A nanobody against a bacterial helix-turn-helix domain protein, one replacement at a time

The target is a helix-turn-helix domain-containing protein from Bacteria.

Target sequence: MHEIMNAKGGQDTSRALLSGWISRADLAQELEVTEGTLRRWTLERWGPPCIRAGRKIYYRRSAVIEWLEDQEAADLRRARRGARR

Starting nanobody, numbered sequentially along the chain: DVQLQASGGGSVQAGGSLRLSCVASQNILNRYIPGWYRQVPGSQRERVALILGSIILYAGSVEGRFTISRDNAKNSIYLQMNNLKPEDSAVYYCRAIRRRAYWGQGTQVTVSS

The two are predicted to dock like this:
């Protein structure tokens, strides 16, 4: 049961792969929002990108970070453009 | 519309500490991405810190010295600034991001050598 997780080198692969992906429920908990909030963001074409795998929604953790950084940059460009008007 | 009120700025000597506070007019902490930004005259505003639940991003220049935190009950975020350096002198702004961003009034931080 734990032998795979105790293997050495790159042998924590299954846990590392799982930690690279997060369900909508777990992401909502980490972001301190509801799953409904994440679903609404997706319907509004805003929020971190996700994929559907059957009936479940998953997010790549790195994509959540990248999305957050993209929102910051895009909004600063819009604010600068608006101020120049 | 969301109104943001930043406070806690002031003057300190290098190596000192300050704590900034930002209170919002609405409950924003679970709907928006709050953060702290700063601007030196003649430059663009730059990110100091963002917080979204357990995800925290810091600018590299402040990592290890600054800590962002939140208080949902007071609808507030904070920035604890330790080991301040003269290059940290700037106007600090709090911000709340969704599809558009809302900015608070700035609070001046001045660090003298």
């Amino acid at each position: 049961m734990h032998e795979i997780m105790n293997a050495k080198g790159g042998q924590d692969t299954s846990r590392a792969l799982l930690s690279g992906w997060i369900s909508r429920a777990d992401l909502a908990q980490e972001l301190e929002v509801t799953e409904g909030t994440l679903r609404r963001w997706t319907l509004e074409r805003w929020g971190p990108p996700c994929i559907r795998a059957g009936r479940k929604i998953y997010y790549r953790r790195s994509a959540v970070i990248e999305w957050l950084e993209d929102q910051e940059a895009a909004d600063l460009r819009r604010a600068r453009r608006g101020a120049r008007r | 519309d969301v109104q943001l009120q930043a406070s806690g700025g002031g003057s300190v000597q290098a190596g000192g500490s300050l704590r900034l506070s930002c209170v919002a007019s609405q409950n924003i902490l679970n709907r928006y991405i709050p953060g702290w930004y700063r601007q030196v005259p003649g430059s663009q505003r730059e990110r100091v810190a963002l917080i979204l639940g357990s995800i925290i991003l810091y600018a590299g220049s402040v990592e290890g010295r600054f800590t962002i935190s939140r208080d949902n009950a007071k609808n507030s975020i904070y920035l604890q600034m330790n080991n301040l350096k003269p290059e940290d002198s700037a106007v600090y702004y709090c911000r709340a991001i969704r599809r558009r961003a809302y900015w608070g009034q700035g609070t001046q931080v001045t660090v003298s050598s």

Both the structures and the effects on binding described here are computed, and no experiment has tested them.

The first template is the starting nanobody itself. The first mutant carries two CDR3 replacements, I97L and R99M. In the template, Ile97 only grazes the target's Trp46, Gln71 and Glu72, while Arg99 lies against Glu44 and Trp46 and forms a salt bridge with Glu44. Do I97L and R99M together strengthen the binding of the nanobody to the target?

Prediction: Yes, they strengthen binding. Leu97 now packs on Trp46, and Met99 keeps its packing on Glu44 and Trp46 while giving up the salt bridge. Asn30, in CDR1, also gains a backbone hydrogen bond to Thr37. A likely reason is that greasy side chains suit the broad face of Trp46, though the two replacements can't be credited separately. This mutant becomes the template.

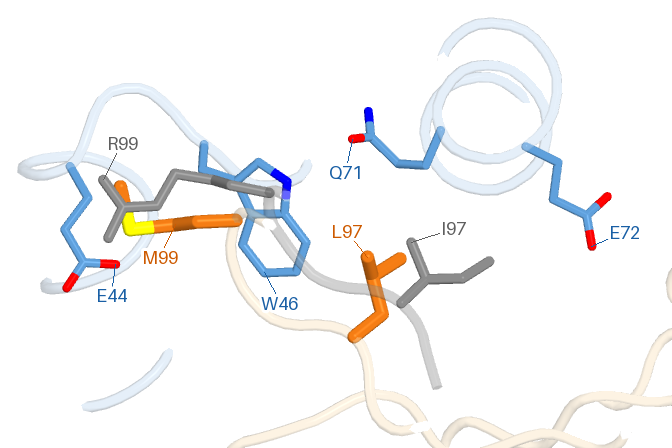
Close-up of I97L and R99M, with the old side chains in gray, the new ones in orange and the target's Glu44, Trp46, Gln71 and Glu72 in blue. Each close-up shows one of several predicted models, with close polar atoms joined by dashes; the text follows the consensus of the predictions, so the two can differ.

Next come N30Y in CDR1 and L52R in CDR2. Asn30 makes that backbone hydrogen bond to Thr37, and Leu52 packs on the target's Leu31. I need a binder at least as good as the template. Does the N30Y, L52R mutant clear that bar?

Prediction: No, it falls short. The model gives no reliable placement for this mutant, so its new contacts are unknown. One plausible cost is setting a charged arginine where leucine had met the greasy Leu31, but the share owed to N30Y can't be separated out. The template stays.

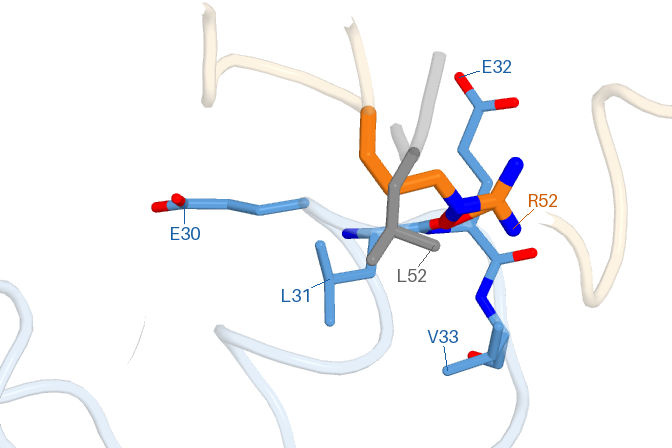
Close-up of L52R, with the target's Glu30, Leu31, Glu32 and Val33.

The third mutant combines I55Q in CDR2 with M99L in CDR3. Ile55 packs on the target's Leu31, and Met99 on Glu44 and Trp46. Is this pair of replacements likely to be harmful to binding?

Prediction: Yes, likely very harmful. Again the modeled pose is too uncertain to read contacts from. Glutamine is polar and a poorer partner for Leu31 than isoleucine, which may explain part of the loss. M99L swaps one hydrophobic side chain for another, yet its effect isn't isolated here. The template is unchanged.

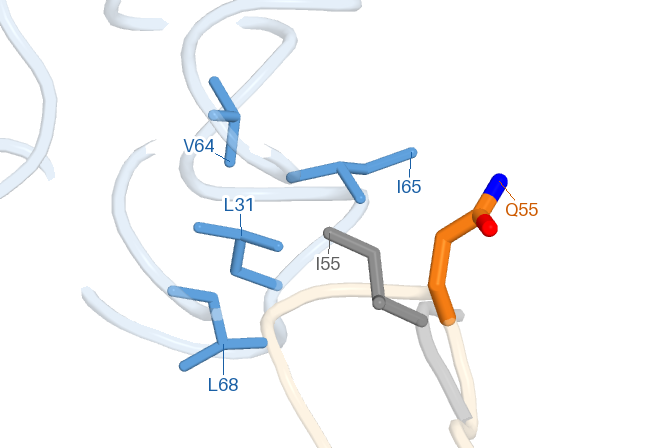
Close-up of I55Q, the mutant laid onto the earlier design's pose, with the target's Leu31, Val64, Ile65 and Leu68.

R31D reverses a charge in CDR1. Arg31 sits close to the target's Arg40, positive facing positive. After R31D, does the nanobody bind the target more or less avidly?

Prediction: More avidly, it seems. Asp31 forms a salt bridge with Arg40, a hydrogen bond to Thr37 and a backbone hydrogen bond to Trp41. The likely reason is simple electrostatics: a repulsion becomes an attraction. As the only replacement in this mutant, R31D earns the predicted gain by itself, and it is carried into the new template.

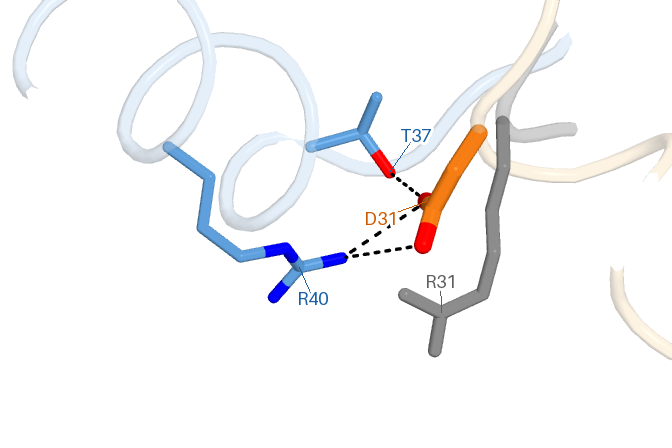
Close-up of R31D, with the target's Thr37 and Arg40.

Now L52F in CDR2 is paired with R98G in CDR3. Leu52 packs on the target's Leu31. Arg98 forms a salt bridge with Glu44 and packs on Trp46, but it also sits near the like-charged Arg40. Can the L52F, R98G mutant out-bind the template?

Prediction: Yes, it can. Phe52 reaches Leu31, Trp41 and Leu68, while Gly98 does no more than graze Trp46. Elsewhere, Leu97 adds packing on Gln71, and Asp31 loses its backbone hydrogen bond to Trp41. The larger aromatic ring at 52 probably helps, but the mutant doesn't show how much R98G contributes. Both replacements enter the template.

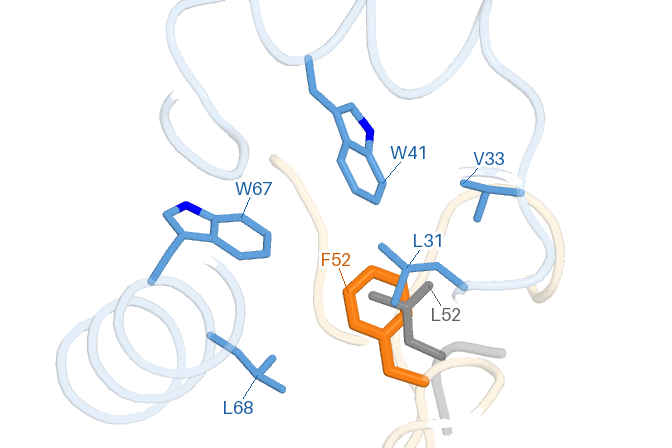
Close-up of L52F, with the target's Leu31, Val33, Trp41, Trp67 and Leu68.

The sixth mutant carries F52I in CDR2 and R95V in CDR3. Phe52 packs on Leu31, Trp41 and Leu68, and Arg95 holds a salt bridge with the target's Asp75. Do F52I and R95V together strengthen binding?

Prediction: No, binding gets much weaker. There is no trustworthy pose to show what replaces the old contacts. Valine carries no charge, so it can't form a salt bridge with Asp75, and isoleucine has no aromatic ring. Either could matter, and this mutant doesn't divide the blame. The template stays.

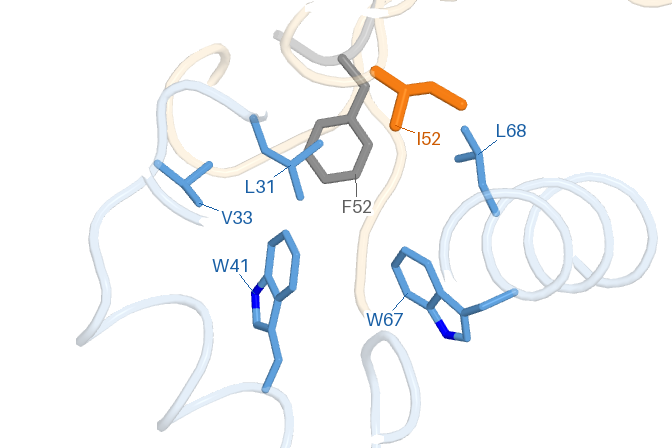
Close-up of F52I, the mutant laid onto the earlier design's pose, with the target's Leu31, Val33, Trp41, Trp67 and Leu68.

L29F, in CDR1, changes a residue with no steady contact to the target. I need a binder at least as good as the template. Does the L29F mutant clear that bar?

Prediction: Yes, and surpasses it. Phe29 itself does little more than graze Glu32 and Val33. The clearer change is next door: Asn30's side chain now hydrogen-bonds to Thr37 and to the backbone of Thr34, and its backbone hydrogen-bonds to Thr37, while Asp31 loses its own hydrogen bond to Thr37. The benefit may therefore be indirect, though the contacts don't prove it. L29F joins the template.

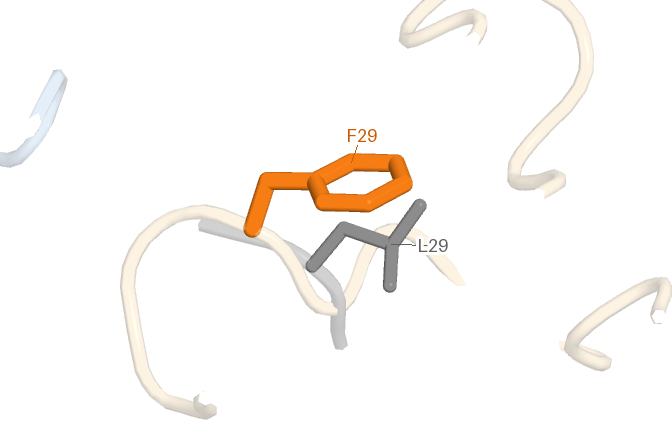
Close-up of L29F, where no target residue is close enough to be drawn.

F52L tests position 52 alone. In the present template, Phe52 packs on the target's Leu31 and Trp41. Is F52L likely to be harmful to binding?

Prediction: Yes, likely harmful. Leu52 still packs on Leu31 but no longer on Trp41. Leu57 gains packing on Leu68, and Arg47 loses a salt bridge with Glu69. The smaller, non-aromatic side chain probably gives up useful surface against Trp41. The template keeps Phe52.

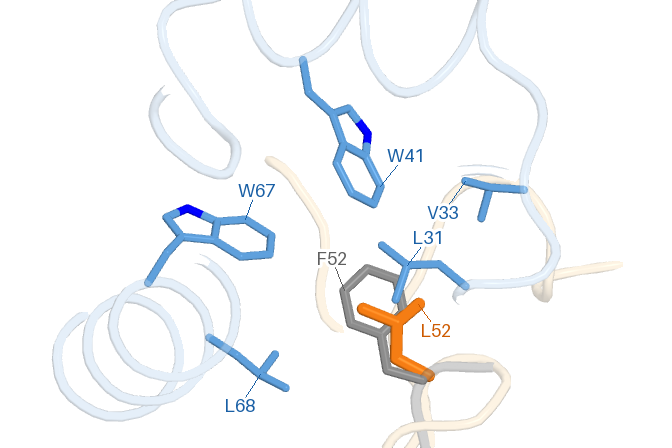
Close-up of F52L, with the target's Leu31, Val33, Trp41, Trp67 and Leu68.

Two replacements follow, D31Y in CDR1 and F52G in CDR2. Asp31 holds the salt bridge with the target's Arg40, and Phe52 packs on Leu31 and Trp41. After D31Y and F52G, does the nanobody bind the target more or less avidly?

Prediction: Far less avidly, it seems. Tyr31 only skims Val33, Thr34, Thr37 and Trp41, and Gly52 only skims Glu30, Leu31 and Glu32. Asn30 also loses its side-chain hydrogen bonds. Tyrosine has no negative charge to offer Arg40, and glycine has no side chain to pack, so both replacements may contribute. The template stands.

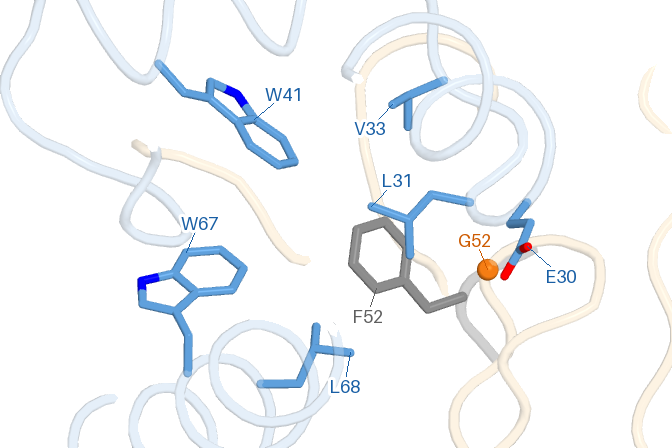
Close-up of F52G, with the target's Glu30, Leu31, Val33, Trp41, Trp67 and Leu68.

I55P returns to the CDR2 residue that packs on the target's Leu31, this time with nothing else changed. Can the I55P mutant out-bind the template?

Prediction: No, it falls far short. Pro55 makes no steady contact with the target. Asn30 loses its side-chain hydrogen bonds, and Arg47 its salt bridge with Glu69, although Asp31 gains a hydrogen bond to Thr37. The lost hydrophobic contact with Leu31 probably matters, and proline's rigidity may add to the problem. Ile55 remains in the template.

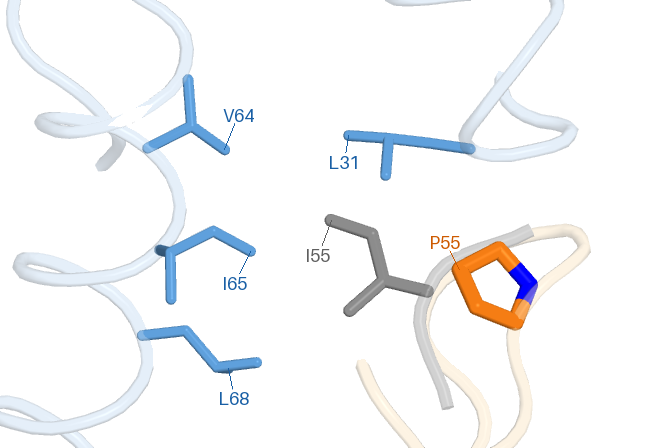
Close-up of I55P, with the target's Leu31, Val64, Ile65 and Leu68.

G98F puts a large aromatic side chain into CDR3, where Gly98 just grazes the target's Trp46. Does G98F strengthen binding?

Prediction: No, binding gets much weaker. This comes despite new packing by Phe98 on Arg40, Trp41, Glu44 and Trp46. Asn30's side-chain hydrogen bonds and the Arg47 salt bridge with Glu69 disappear. Phenylalanine's bulk may disturb the surrounding fit, but the contacts alone don't explain so large a drop. Gly98 stays in the template.

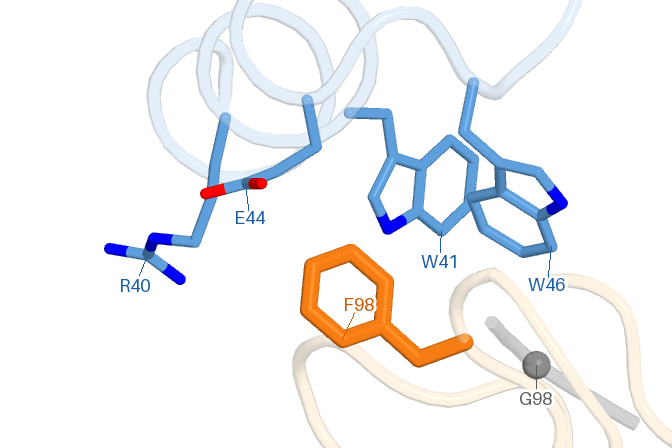
Close-up of G98F, with the target's Arg40, Trp41, Glu44 and Trp46.

S54L alters the CDR2 residue that meets the target's Glu30. Ser54 pairs with it backbone to backbone, and its side chain also hydrogen-bonds to Glu30's backbone. I need a binder at least as good as the template. Does the S54L mutant clear that bar?

Prediction: Yes, it roughly matches it. Leu54 keeps the backbone pairing and packs on Glu30, but its side chain can't hydrogen-bond. The new packing may offset that loss. With no clear gain, the template keeps Ser54.

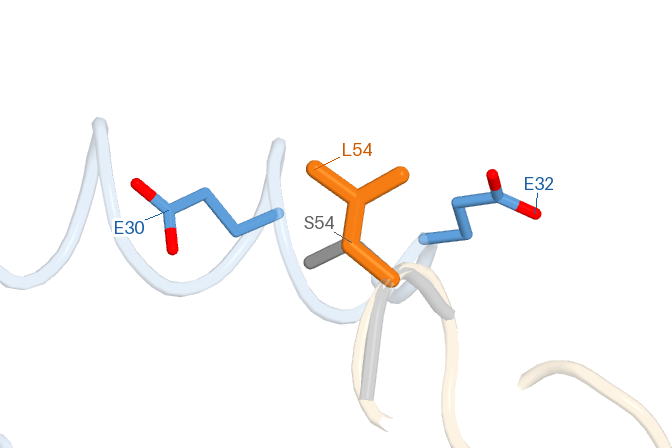
Close-up of S54L, with the target's Glu30 and Glu32.

The next mutant joins L50M in CDR2 with L97P in CDR3. Leu50 packs on the target's Leu68, and Leu97 on Gln71, Glu72 and Asp75. Are L50M and L97P likely to be harmful to binding?

Prediction: Yes, likely very harmful. The model can't place this mutant with confidence, so the fate of those contacts is unknown. Proline is the more drastic change because it restricts the backbone, which makes it the likelier culprit, but neither replacement is tested alone. The template is unchanged.

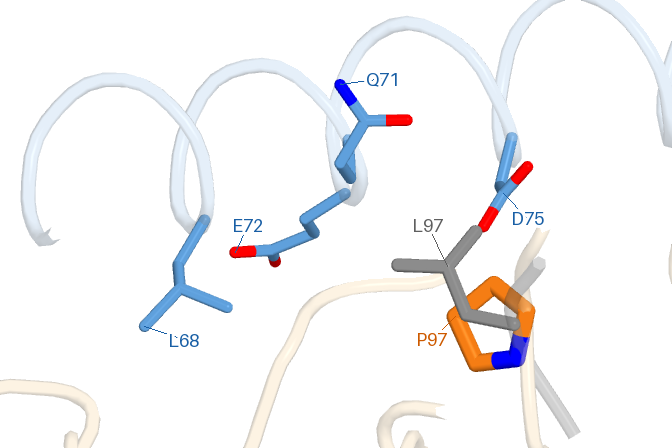
Close-up of L97P, with the target's Leu68, Gln71, Glu72 and Asp75.

F29W and N30L alter neighbors in CDR1. Phe29 grazes the target's Glu32 and Val33. Asn30's side chain hydrogen-bonds to Thr37 and to the backbone of Thr34, and its backbone also hydrogen-bonds to Thr37. After F29W and N30L, does the nanobody bind the target more or less avidly?

Prediction: Less avidly, it seems. Trp29 has no steady contact, and Leu30 keeps only the backbone hydrogen bond to Thr37. Asp31 gains a hydrogen bond to Thr37, while Arg47 loses its salt bridge with Glu69. Leucine's side chain can't form hydrogen bonds, a probable cost, though F29W may share in it. The template stays.

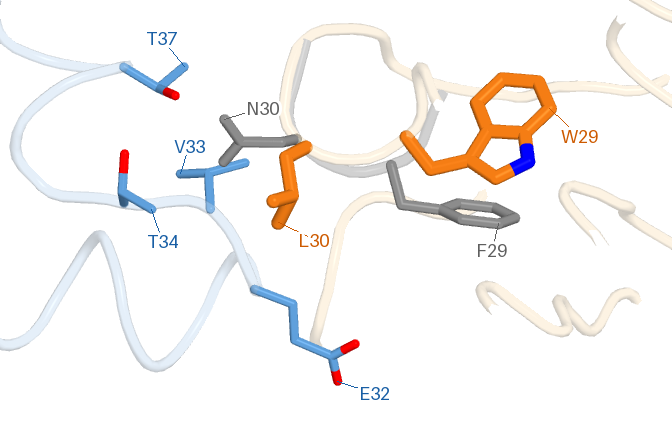
Close-up of F29W and N30L, with the target's Glu32, Val33, Thr34 and Thr37.

G53V changes a CDR2 glycine that pairs backbone to backbone with the target's Leu31. Can the G53V mutant out-bind the template?

Prediction: No, it falls far short. Val53 makes no steady contact, so the pairing with Leu31 is gone. Asn30's side-chain hydrogen bonds and Tyr37's hydrogen bond to Glu72 are lost too. Valine's extra bulk probably doesn't suit this close backbone approach. Gly53 remains.

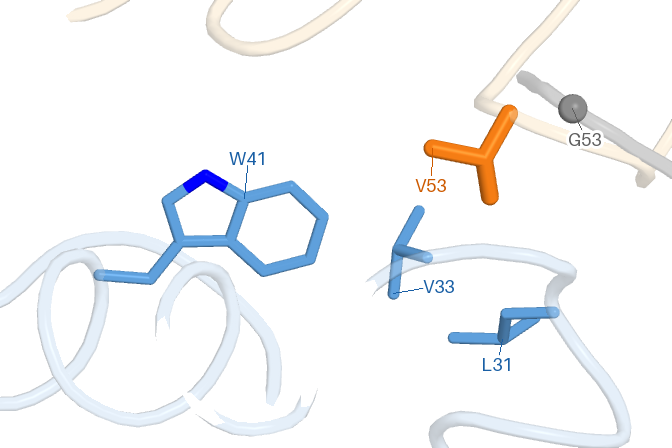
Close-up of G53V, the old binder laid onto the new pose, with the target's Leu31, Val33 and Trp41.

The last mutant combines S54Y in CDR2 with R95K in CDR3. Ser54 makes its two hydrogen bonds to Glu30, one through its backbone and one through its side chain, and Arg95 forms a salt bridge with Asp75. Do S54Y and R95K together strengthen binding?

Prediction: No, binding stays about the same. Tyr54 keeps the backbone pairing and packs on Glu30 and Glu32, while Lys95 keeps the salt bridge with Asp75. Lysine preserves arginine's positive charge, which probably helps hold things level. The template is kept.

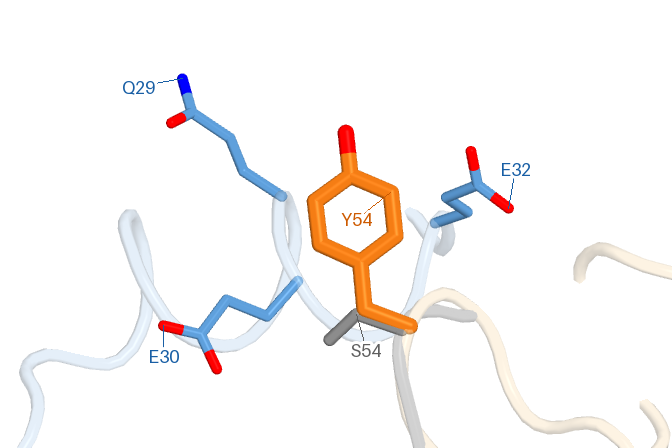
Close-up of S54Y, with the target's Gln29, Glu30 and Glu32.

The best design overall is therefore the L29F mutant, which also carries R31D, L52F, I97L, R98G and R99M. It is predicted to bind far better than the starting nanobody.

Final sequence: DVQLQASGGGSVQAGGSLRLSCVASQNIFNDYIPGWYRQVPGSQRERVALIFGSIILYAGSVEGRFTISRDNAKNSIYLQMNNLKPEDSAVYYCRALGMRAYWGQGTQVTVSS

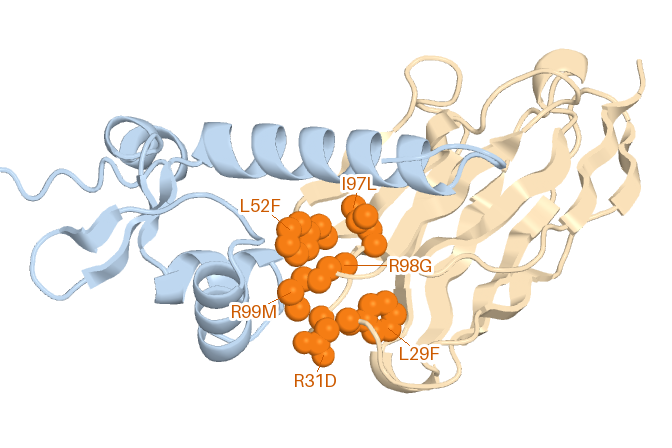
The whole final complex, with the target in pale blue, the binder in pale orange and the side chains that differ from the start as orange spheres.

What does this target want from a binder? The predictions favor a greasy CDR2 facing Leu31, Trp41 and Leu68. Position 52 favors phenylalanine: leucine alone is predicted to be weaker, and arginine, isoleucine and glycine fared poorly alongside other replacements. Position 55 favors isoleucine over proline, and probably over glutamine. Position 53 favors glycine, where the backbone meets Leu31. Position 54 is more forgiving, provided its backbone pairing with Glu30 survives.

In CDR1, a negative charge at 31 suits Arg40, and asparagine at 30 offers hydrogen bonds to Thr34 and Thr37. Phenylalanine at 29 is favored over leucine, though its direct contact is slight.

In CDR3, a positive charge at 95 suits Asp75, and lysine appears able to stand in for arginine. Leucine at 97 and methionine at 99 are favored as a pair, without separate proof for either. Glycine at 98 is strongly favored over phenylalanine, a reminder that more contact need not mean better predicted binding.

The things to avoid are positive charge beside Arg40, lost charge opposite Asp75, polar or charged side chains against Leu31, and bulk at positions 53 and 98. Proline looks harmful at 55 and is suspect at 97.